# Mutating a nanobody against a WYL domain-containing protein

An exposed β-sheet poses an awkward chemical problem: a binder has to cover its greasy patches without stranding the polar groups between them. Here the target is a WYL domain-containing protein, possibly just one domain of it, whose site mixes aromatic, aliphatic and charged side chains. The binder is a nanobody.

Target sequence: MWDRELTSRLRAELPRWRWKSRLTHRGGTIDGETQKQNIHIEIEYARGHWFLNAYGLFGRRQPQWELTVEDARFTDFDEMVTTILAECK

Starting nanobody: QVQLVESGGGLVQAGGSLRLSCAASGYTFSIVIMGWFRQAPGKEREGVAAMAFRYGSPLYADSVKGRFTISRDKGKNTVYLQMDSLKPEDTATYYCAARVRIGGKLSDTHWGQGTQVTVSS

In silico complex, binder last:
């Protein structure tokens, strides 16, 4: 359920972003983009822990690979969501 | 110290194909992300394709989606860029690039020497 909740939160909080989610309850990937930026997010979930990597993607004017969040570990779902939202602003 | 060795550039007619490869070598590292940037004369360097190594996730610039395919051989610390349906606009120096983890620390970007790709009309 956390996987569907995360996707719903991103769409609600960042409505100008186009989101493509390939998450299950065990983790997976989320890609988001606007005309000016994009993000690739990788999440693994195991035993109450989320492990997060987020990369700034390249595209039209997107400058380069940025590993904006690396091997971040969360035990609080809302904290993880807040971190992702901050990287998108 | 990590070194990137790229190969596979050359001259090809429009509509043709090339395959680039890049191998990372060095002492005790793991790849985080690896792929290619390119730079045409008079233009800024731009990202082309990358492989995020944790899940084996390919990432592409919009201009190459559907034409280029990045893949990896994890055991050889190598990525490949299959470039199909090449256009004159793809003409550039292609640079292999990687960020790796050494002793738990993420490196700055490592760069290859570059390989020329020229697509004639």
């Amino acid at each position: 359920m956390w996987d569907r909740e995360l996707t719903s939160r991103l769409r609600a909080e960042l409505p100008r972003w186009r989101w493509k989610s390939r998450l299950t309850h065990r983790g997976g990937t989320i890609d988001g983009e606007t005309q000016k930026q994009n993000i690739h997010i990788e999440i693994e979930y195991a035993r109450g822990h989320w492990f997060l990597n987020a990369y700034g993607l390249f595209g039209r004017r997107q400058p380069q690979w940025e590993l904006t969040v690396e091997d971040a570990r969360f035990t609080d779902f809302d904290e993880m969501v807040t971190t992702i939202l901050a990287e998108c602003k | 110290q990590v070194q990137l060795v790229e190969s596979g550039g050359g001259l090809v007619q429009a509509g043709g194909s090339l395959r680039l490869s890049c191998a990372a070598s060095g002492y005790t590292f793991s790849i985080v992300i690896m792929g290619w940037f390119r730079q045409a004369p008079g233009k800024e360097r731009e990202g082309v394709a990358a492989m995020a190594f944790r899940y084996g996730s390919p990432l592409y610039a919009d201009s190459v989606k559907g034409r280029f395919t990045i893949s990896r051989d994890k055991g050889k610390n190598t990525v490949y860029l299959q470039m199909d349906s090449l256009k004159p606009e793809d003409t550039a120096t292609y640079y292999c690039a990687a960020r790796v983890r050494i002793g738990g620390k993420l490196s700055d970007t490592h760069w290859g020497q570059g390989t020329q790709v020229t697509v004639s009309s």

Numbering runs sequentially along each chain, not by an antibody scheme. Every structure and binding outcome below is computed rather than measured. Each round mutates the baseline, meaning the best design so far.

## Round 1: Arg99→Leu and Arg101→Trp

Predicted binding of this double CDR3 mutant is weaker than that of the baseline. Binder Arg99 grazes target Leu67, while Arg101 forms salt bridges with target Glu70 and Asp71. The variant has no reliable placement. Removing a positive charge beside those acids is a plausible cause, though neither mutation is tested alone.

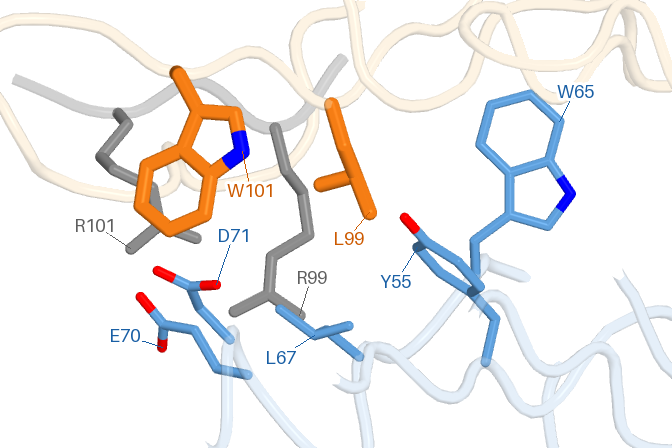
Arg101→Trp and Arg99→Leu near target Leu67, Glu70 and Asp71, with old side chains gray, new ones orange and target residues blue. Here and below, any dashes link polar atoms that lie close in one sampled model; the text counts only contacts that most of the models share.

## Round 2: Ser57→Thr and Arg101→Lys

These mutations likely make the binder neither tighter nor looser. In CDR2, Thr57 keeps serine's contact with target His40 but loses its hydrogen bond to Glu42. Lys101 retains the salt bridges to target Glu70 and Asp71, suggesting that either cation can serve. The baseline stays.

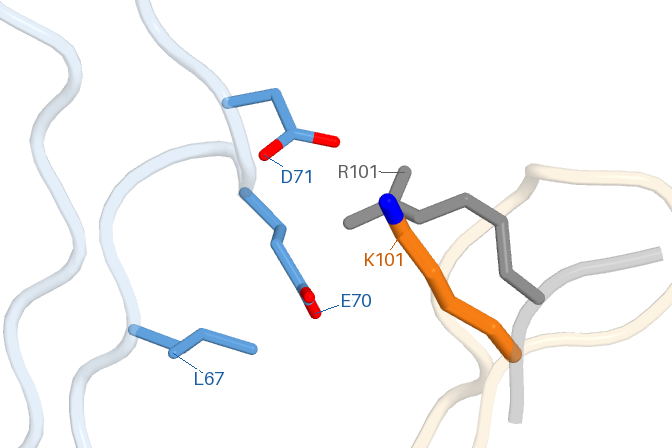
Arg101→Lys beside target Leu67, Glu70 and Asp71.

## Round 3: Arg54→Tyr and Arg101→Lys

Modelled with the target, this variant is seemingly a weaker binder. Its docking is uncertain. Since Lys101 is tolerated in round 2, suspicion falls on CDR2 position 54, where neutral tyrosine cannot replace arginine's salt bridges to target Glu44 and Asp71.

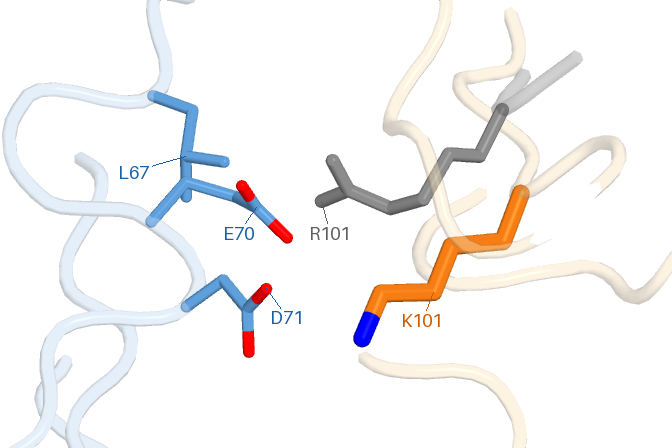
Arg101→Lys with target Leu67, Glu70 and Asp71.

## Round 4: Gly35→Ile, Arg54→Tyr and Leu59→Asn

Predicted binding strength shrinks, and no dependable complex emerges. Besides removing the Arg54 charge, the mutations add bulk at CDR1 Gly35, right by target Trp65, and replace CDR2 Leu59, which rests against target His40 and Leu57. Any of these could contribute.

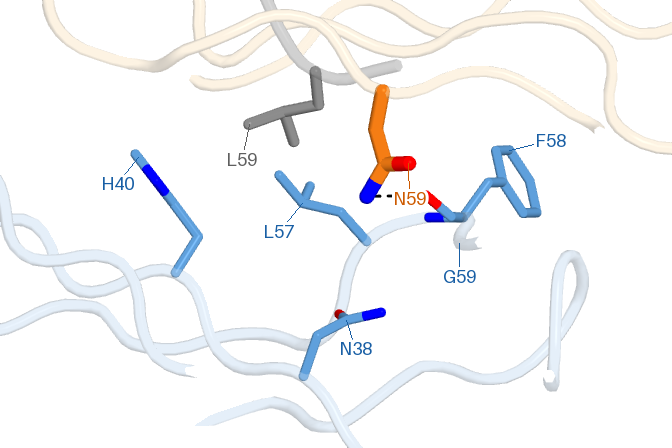
Leu59→Asn among target Asn38, His40, Leu57 and Phe58.

## Round 5: Arg54→Tyr and Leu106→Asn

Computed binding is weaker than the baseline's. CDR3 Leu106 lies against target Leu67 and Glu70, and polar asparagine is probably a poor partner for the leucine. However, the variant's position is unresolved, and losing Arg54 could be enough by itself.

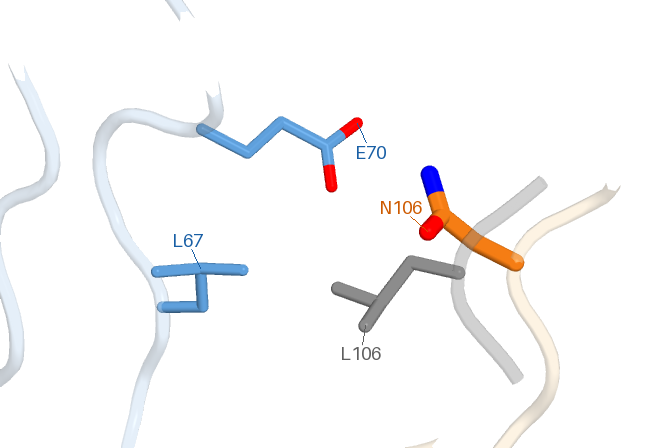
Leu106→Asn by target Leu67 and Glu70, with the variant laid onto the earlier design's pose.

## Round 6: Val32→Leu, Ala52→Val and Ser57→Gly

This trio likely makes a looser binder, with no well-defined docking. CDR1 Val32 and CDR2 Ala52 both touch target Tyr55, so enlarging them may crowd that ring. Glycine also removes the side chain that meets target His40 and Glu42.

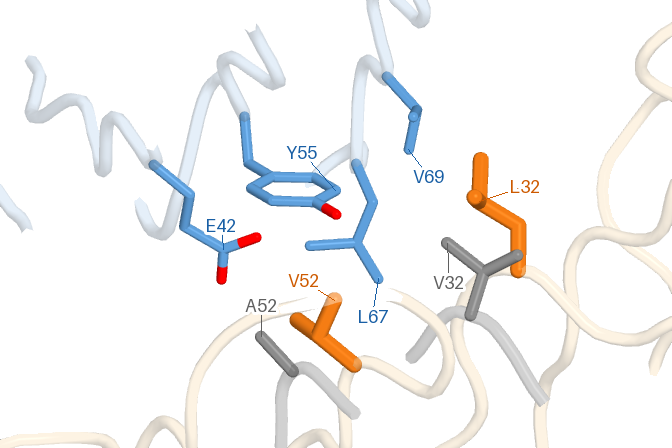
Ala52→Val and Val32→Leu near target Glu42, Tyr55 and Leu67.

## Round 7: Ile33→Leu and Ser57→Val

The modelled variant appears to be a stronger binder. In CDR1, Leu33 keeps isoleucine's contacts with target Tyr55 and Trp65. Val57 leaves target His40 and Glu42 to lie against Arg22.

Other binder residues adjust: Ala52 moves from target Tyr55 to His40, Tyr55 reaches target Gly28, Arg101 hydrogen-bonds to target Asn53, and Leu106 loses target Glu70. The gain may reflect better overall seating, and both mutations enter the baseline.

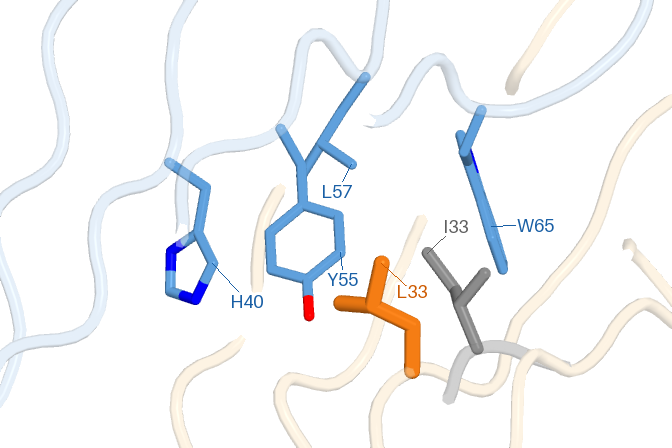
Ile33→Leu amid target His40, Tyr55, Leu57 and Trp65.

## Round 8: Thr109→Asn

Predicted binding strength falls sharply, leaving no trustworthy complex. CDR3 Thr109 only brushes target Trp65, so its contacts don't explain a loss this large.

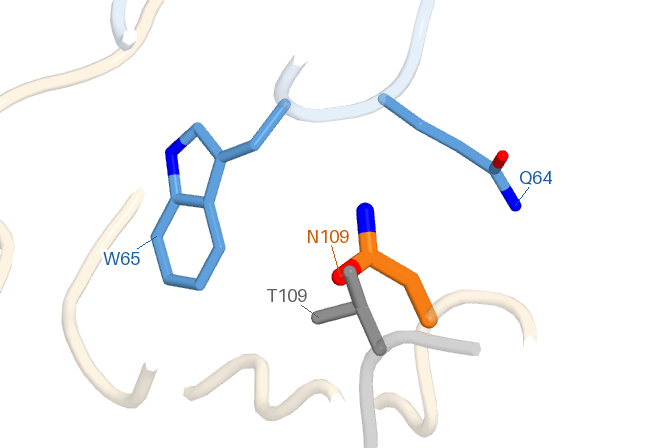
Thr109→Asn near target Gln64 and Trp65.

## Round 9: Pro58→Lys

Binding is predicted to be far weaker than the baseline's, with uncertain docking. Binder Pro58 has no consistent target contact, so the effect may be indirect: proline restricts the backbone and could hold CDR2 in shape.

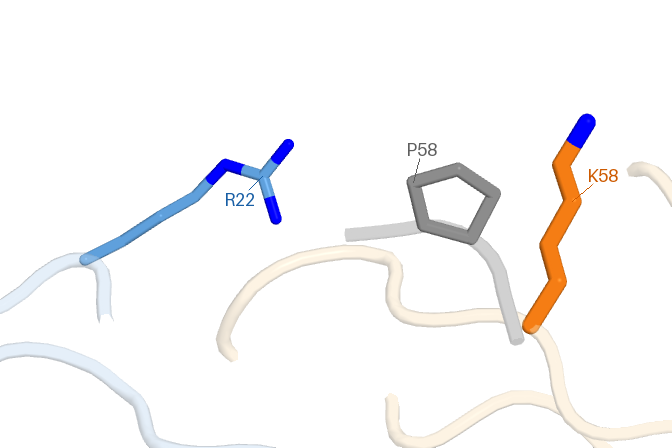
Pro58→Lys with target Arg22.

## Round 10: Tyr55→Glu

This mutation likely makes a much looser binder. The binder's Tyr55, in CDR2, covers target Gly28, Thr29 and Glu42. The variant has no credible placement, perhaps because glutamate removes the broad ring and brings negative charge toward Glu42.

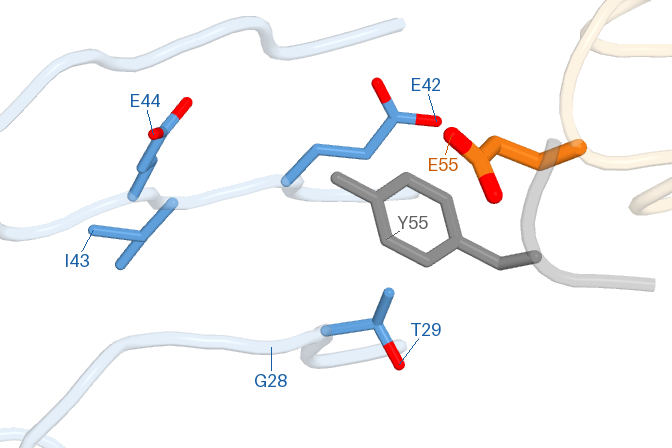
Binder Tyr55→Glu near target Gly28, Thr29, Glu42 and Glu44.

## Round 11: Ala50→Ile and Thr109→Met

In the model, this looks like a far weaker binder, without a settled orientation. CDR2 Ala50 sits against target Phe58 and Trp65, where isoleucine may not fit. Binder Thr109 only skims target Gln64, but its replacement cannot be ruled out as a cause.

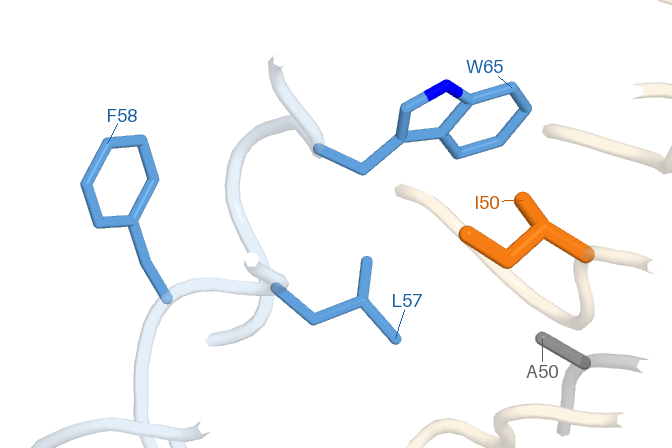
Ala50→Ile beside target Leu57, Phe58 and Trp65.

## Round 12: Leu59→His

Predicted binding strength grows substantially. Binder His59 keeps leucine's contacts with target His40 and Leu57, extends to Asp31 and Phe58, and hydrogen-bonds to Asp31 and His40. Framework Arg45 also comes to rest on target Pro63, hydrogen-bonding to its backbone.

Histidine seems suited to this half-polar spot because its ring offers both a flat packing face and hydrogen-bonding nitrogens. His59 is carried forward.

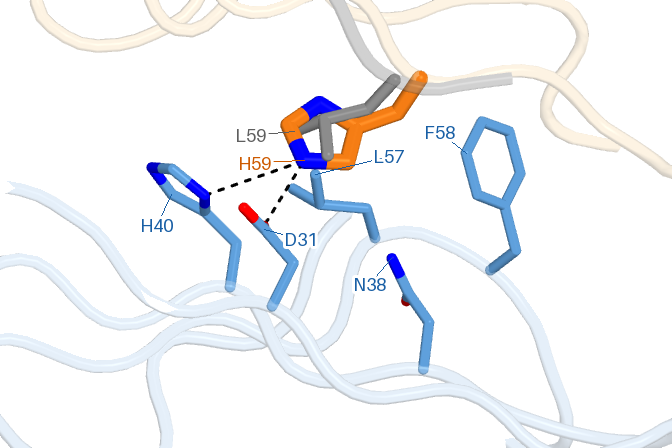
Leu59→His among target Asp31, His40, Leu57 and Phe58.

## Round 13: Arg99→Lys, Leu106→Ile and Thr109→Asn

This variant's computed binding is stronger than the baseline's. Binder Lys99 touches target Tyr55 as well as the Trp65 that arginine contacts, plausibly using its flexible hydrocarbon stem. Ile106 keeps target Leu67 and gains a backbone hydrogen bond to Glu70. Asn109 remains peripheral, lightly touching target Gln64 and now Trp65.

All three join the baseline, with no way to divide the credit. Asn109 is very costly alone in round 8, so its effect apparently depends on context.

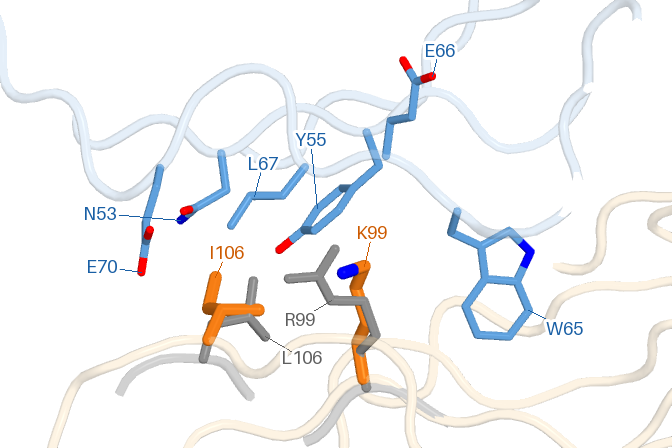
Leu106→Ile and Arg99→Lys near target Tyr55, Trp65, Leu67 and Glu70.

## Round 14: Tyr55→Asn

The mutation likely loosens binding a great deal. Binder Asn55 touches target Arg22 and hydrogen-bonds to Thr29, but gives up the ring's packing over Gly28, Thr29 and Glu42. Binder Val57 shifts from target Arg22 to Asp31, and His59 trades target His40 for a hydrogen bond to Asn38, while Leu33 picks up His40.

Since neutral asparagine and charged glutamate both fare badly, the missing ring is the likeliest shared cause.

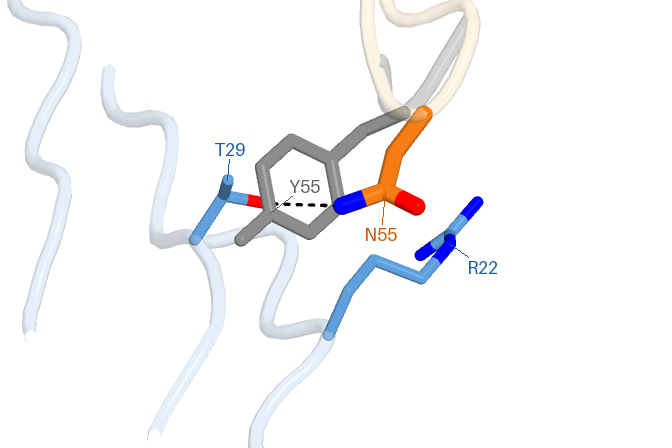
Binder Tyr55→Asn by target Arg22 and Thr29, with the old binder laid onto the new pose.

## Round 15: Val57→Lys, Arg101→Asp and Asn109→Phe

The modelled variant seems a much weaker binder and cannot be placed with confidence. Binder Lys57 would put positive charge by target Arg22, and Asp101 would face target Asp71 in place of a salt bridge. Repulsion is plausible at either spot, though Phe109 also adds bulk near target Gln64 and Trp65.

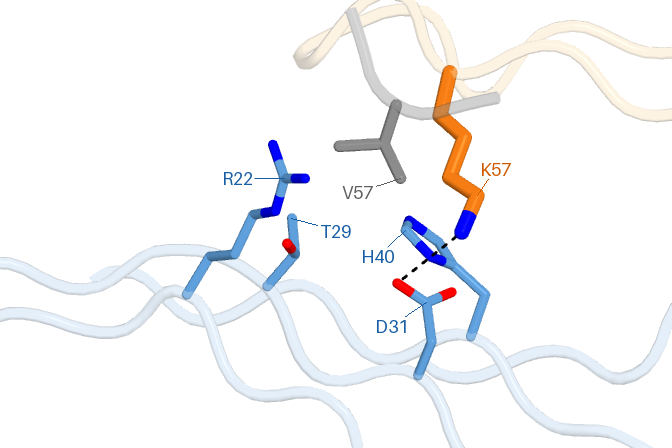
Val57→Lys near target Arg22, Thr29, Asp31 and His40.

## Round 16: Gly35→Asp, Gly104→His and Ile106→Thr

Predicted binding strength drops steeply, and the docking is unreliable. Binder Gly35 and CDR3 Gly104 lie just within reach of target Trp65 and Asp71 respectively, so side chains there may intrude. Thr106 also offers target Leu67 less nonpolar surface. These effects cannot be separated.

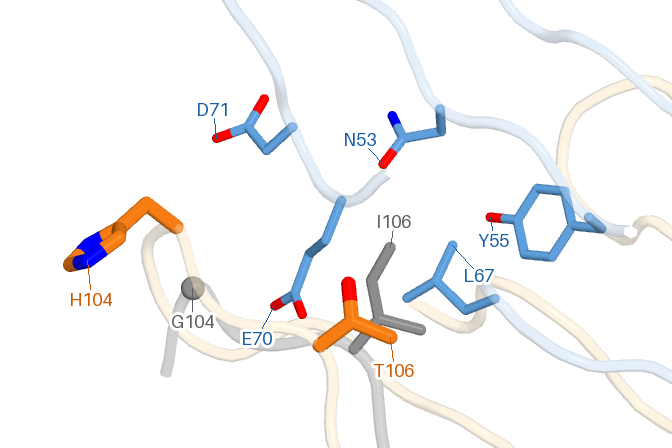
Ile106→Thr and Gly104→His near target Tyr55, Leu67, Glu70 and Asp71.

## Round 17: Gly35→Met

Computed binding is far weaker than the baseline's. Binder Met35 makes fuller contact with target Trp65, Gly47 gains a backbone hydrogen bond with target Pro63, and Val57 reaches target His40. But binder Leu33 loses target Leu57, Phe37 loses Pro63, and Arg45 loses its hydrogen bond to Pro63. The added bulk probably unseats its neighbours, consistent with the losses in the Ile35 and Asp35 variants.

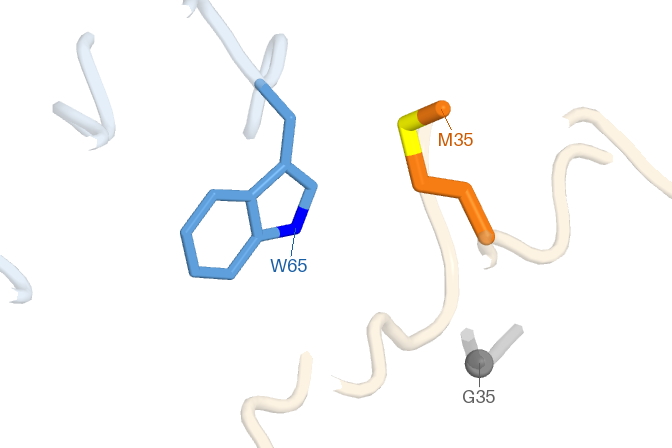
Gly35→Met beside target Trp65.

## The resulting design

The best design comes from round 13 and carries Ile33→Leu, Ser57→Val, Leu59→His, Arg99→Lys, Leu106→Ile and Thr109→Asn. It is predicted to bind far better than the starting nanobody, through a confidently modelled interface.

Final sequence: QVQLVESGGGLVQAGGSLRLSCAASGYTFSIVLMGWFRQAPGKEREGVAAMAFRYGVPHYADSVKGRFTISRDKGKNTVYLQMDSLKPEDTATYYCAAKVRIGGKISDNHWGQGTQVTVSS

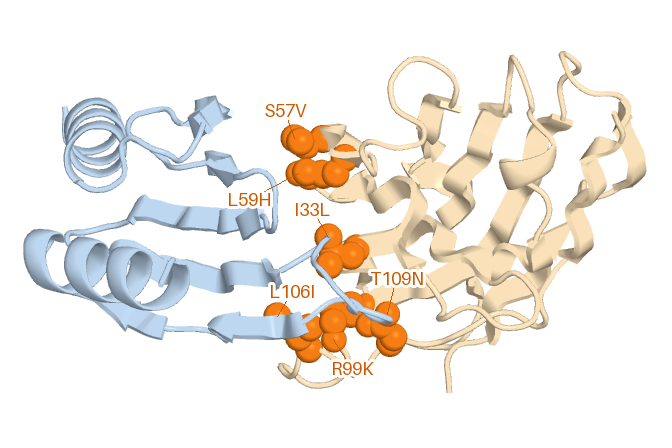
The whole final complex, with the target pale blue, the binder pale orange and side chains that differ from the start as orange spheres.

## What this target wants from a binder

The predictions favor a close, largely nonpolar fit around target Tyr55 and Trp65, supplied by binder Val32, Leu33, Phe37, Ala50, Ala97 and Lys99. Keep glycine at 35, and probably alanine at 50.

In CDR2, the clearest predicted gain is His59, which combines packing and hydrogen bonding at target Asp31 and His40. The models also favor the Tyr55 ring and Pro58, and accommodate Val57 against target Arg22.

The acidic side appears to want cations, with binder Arg54 facing target Glu44 and arginine or lysine at 101 facing Asp71. An aliphatic residue at 106 suits target Leu67. On the framework, Arg45 meets target Pro63 and Lys65 pairs with target Glu33.

The predictions argue against crowding target Trp65, replacing the binder's Tyr55 with a smaller polar residue, or removing the charges that face the target's acids. Even a peripheral position such as 109 needs rechecking whenever the rest of the binder changes.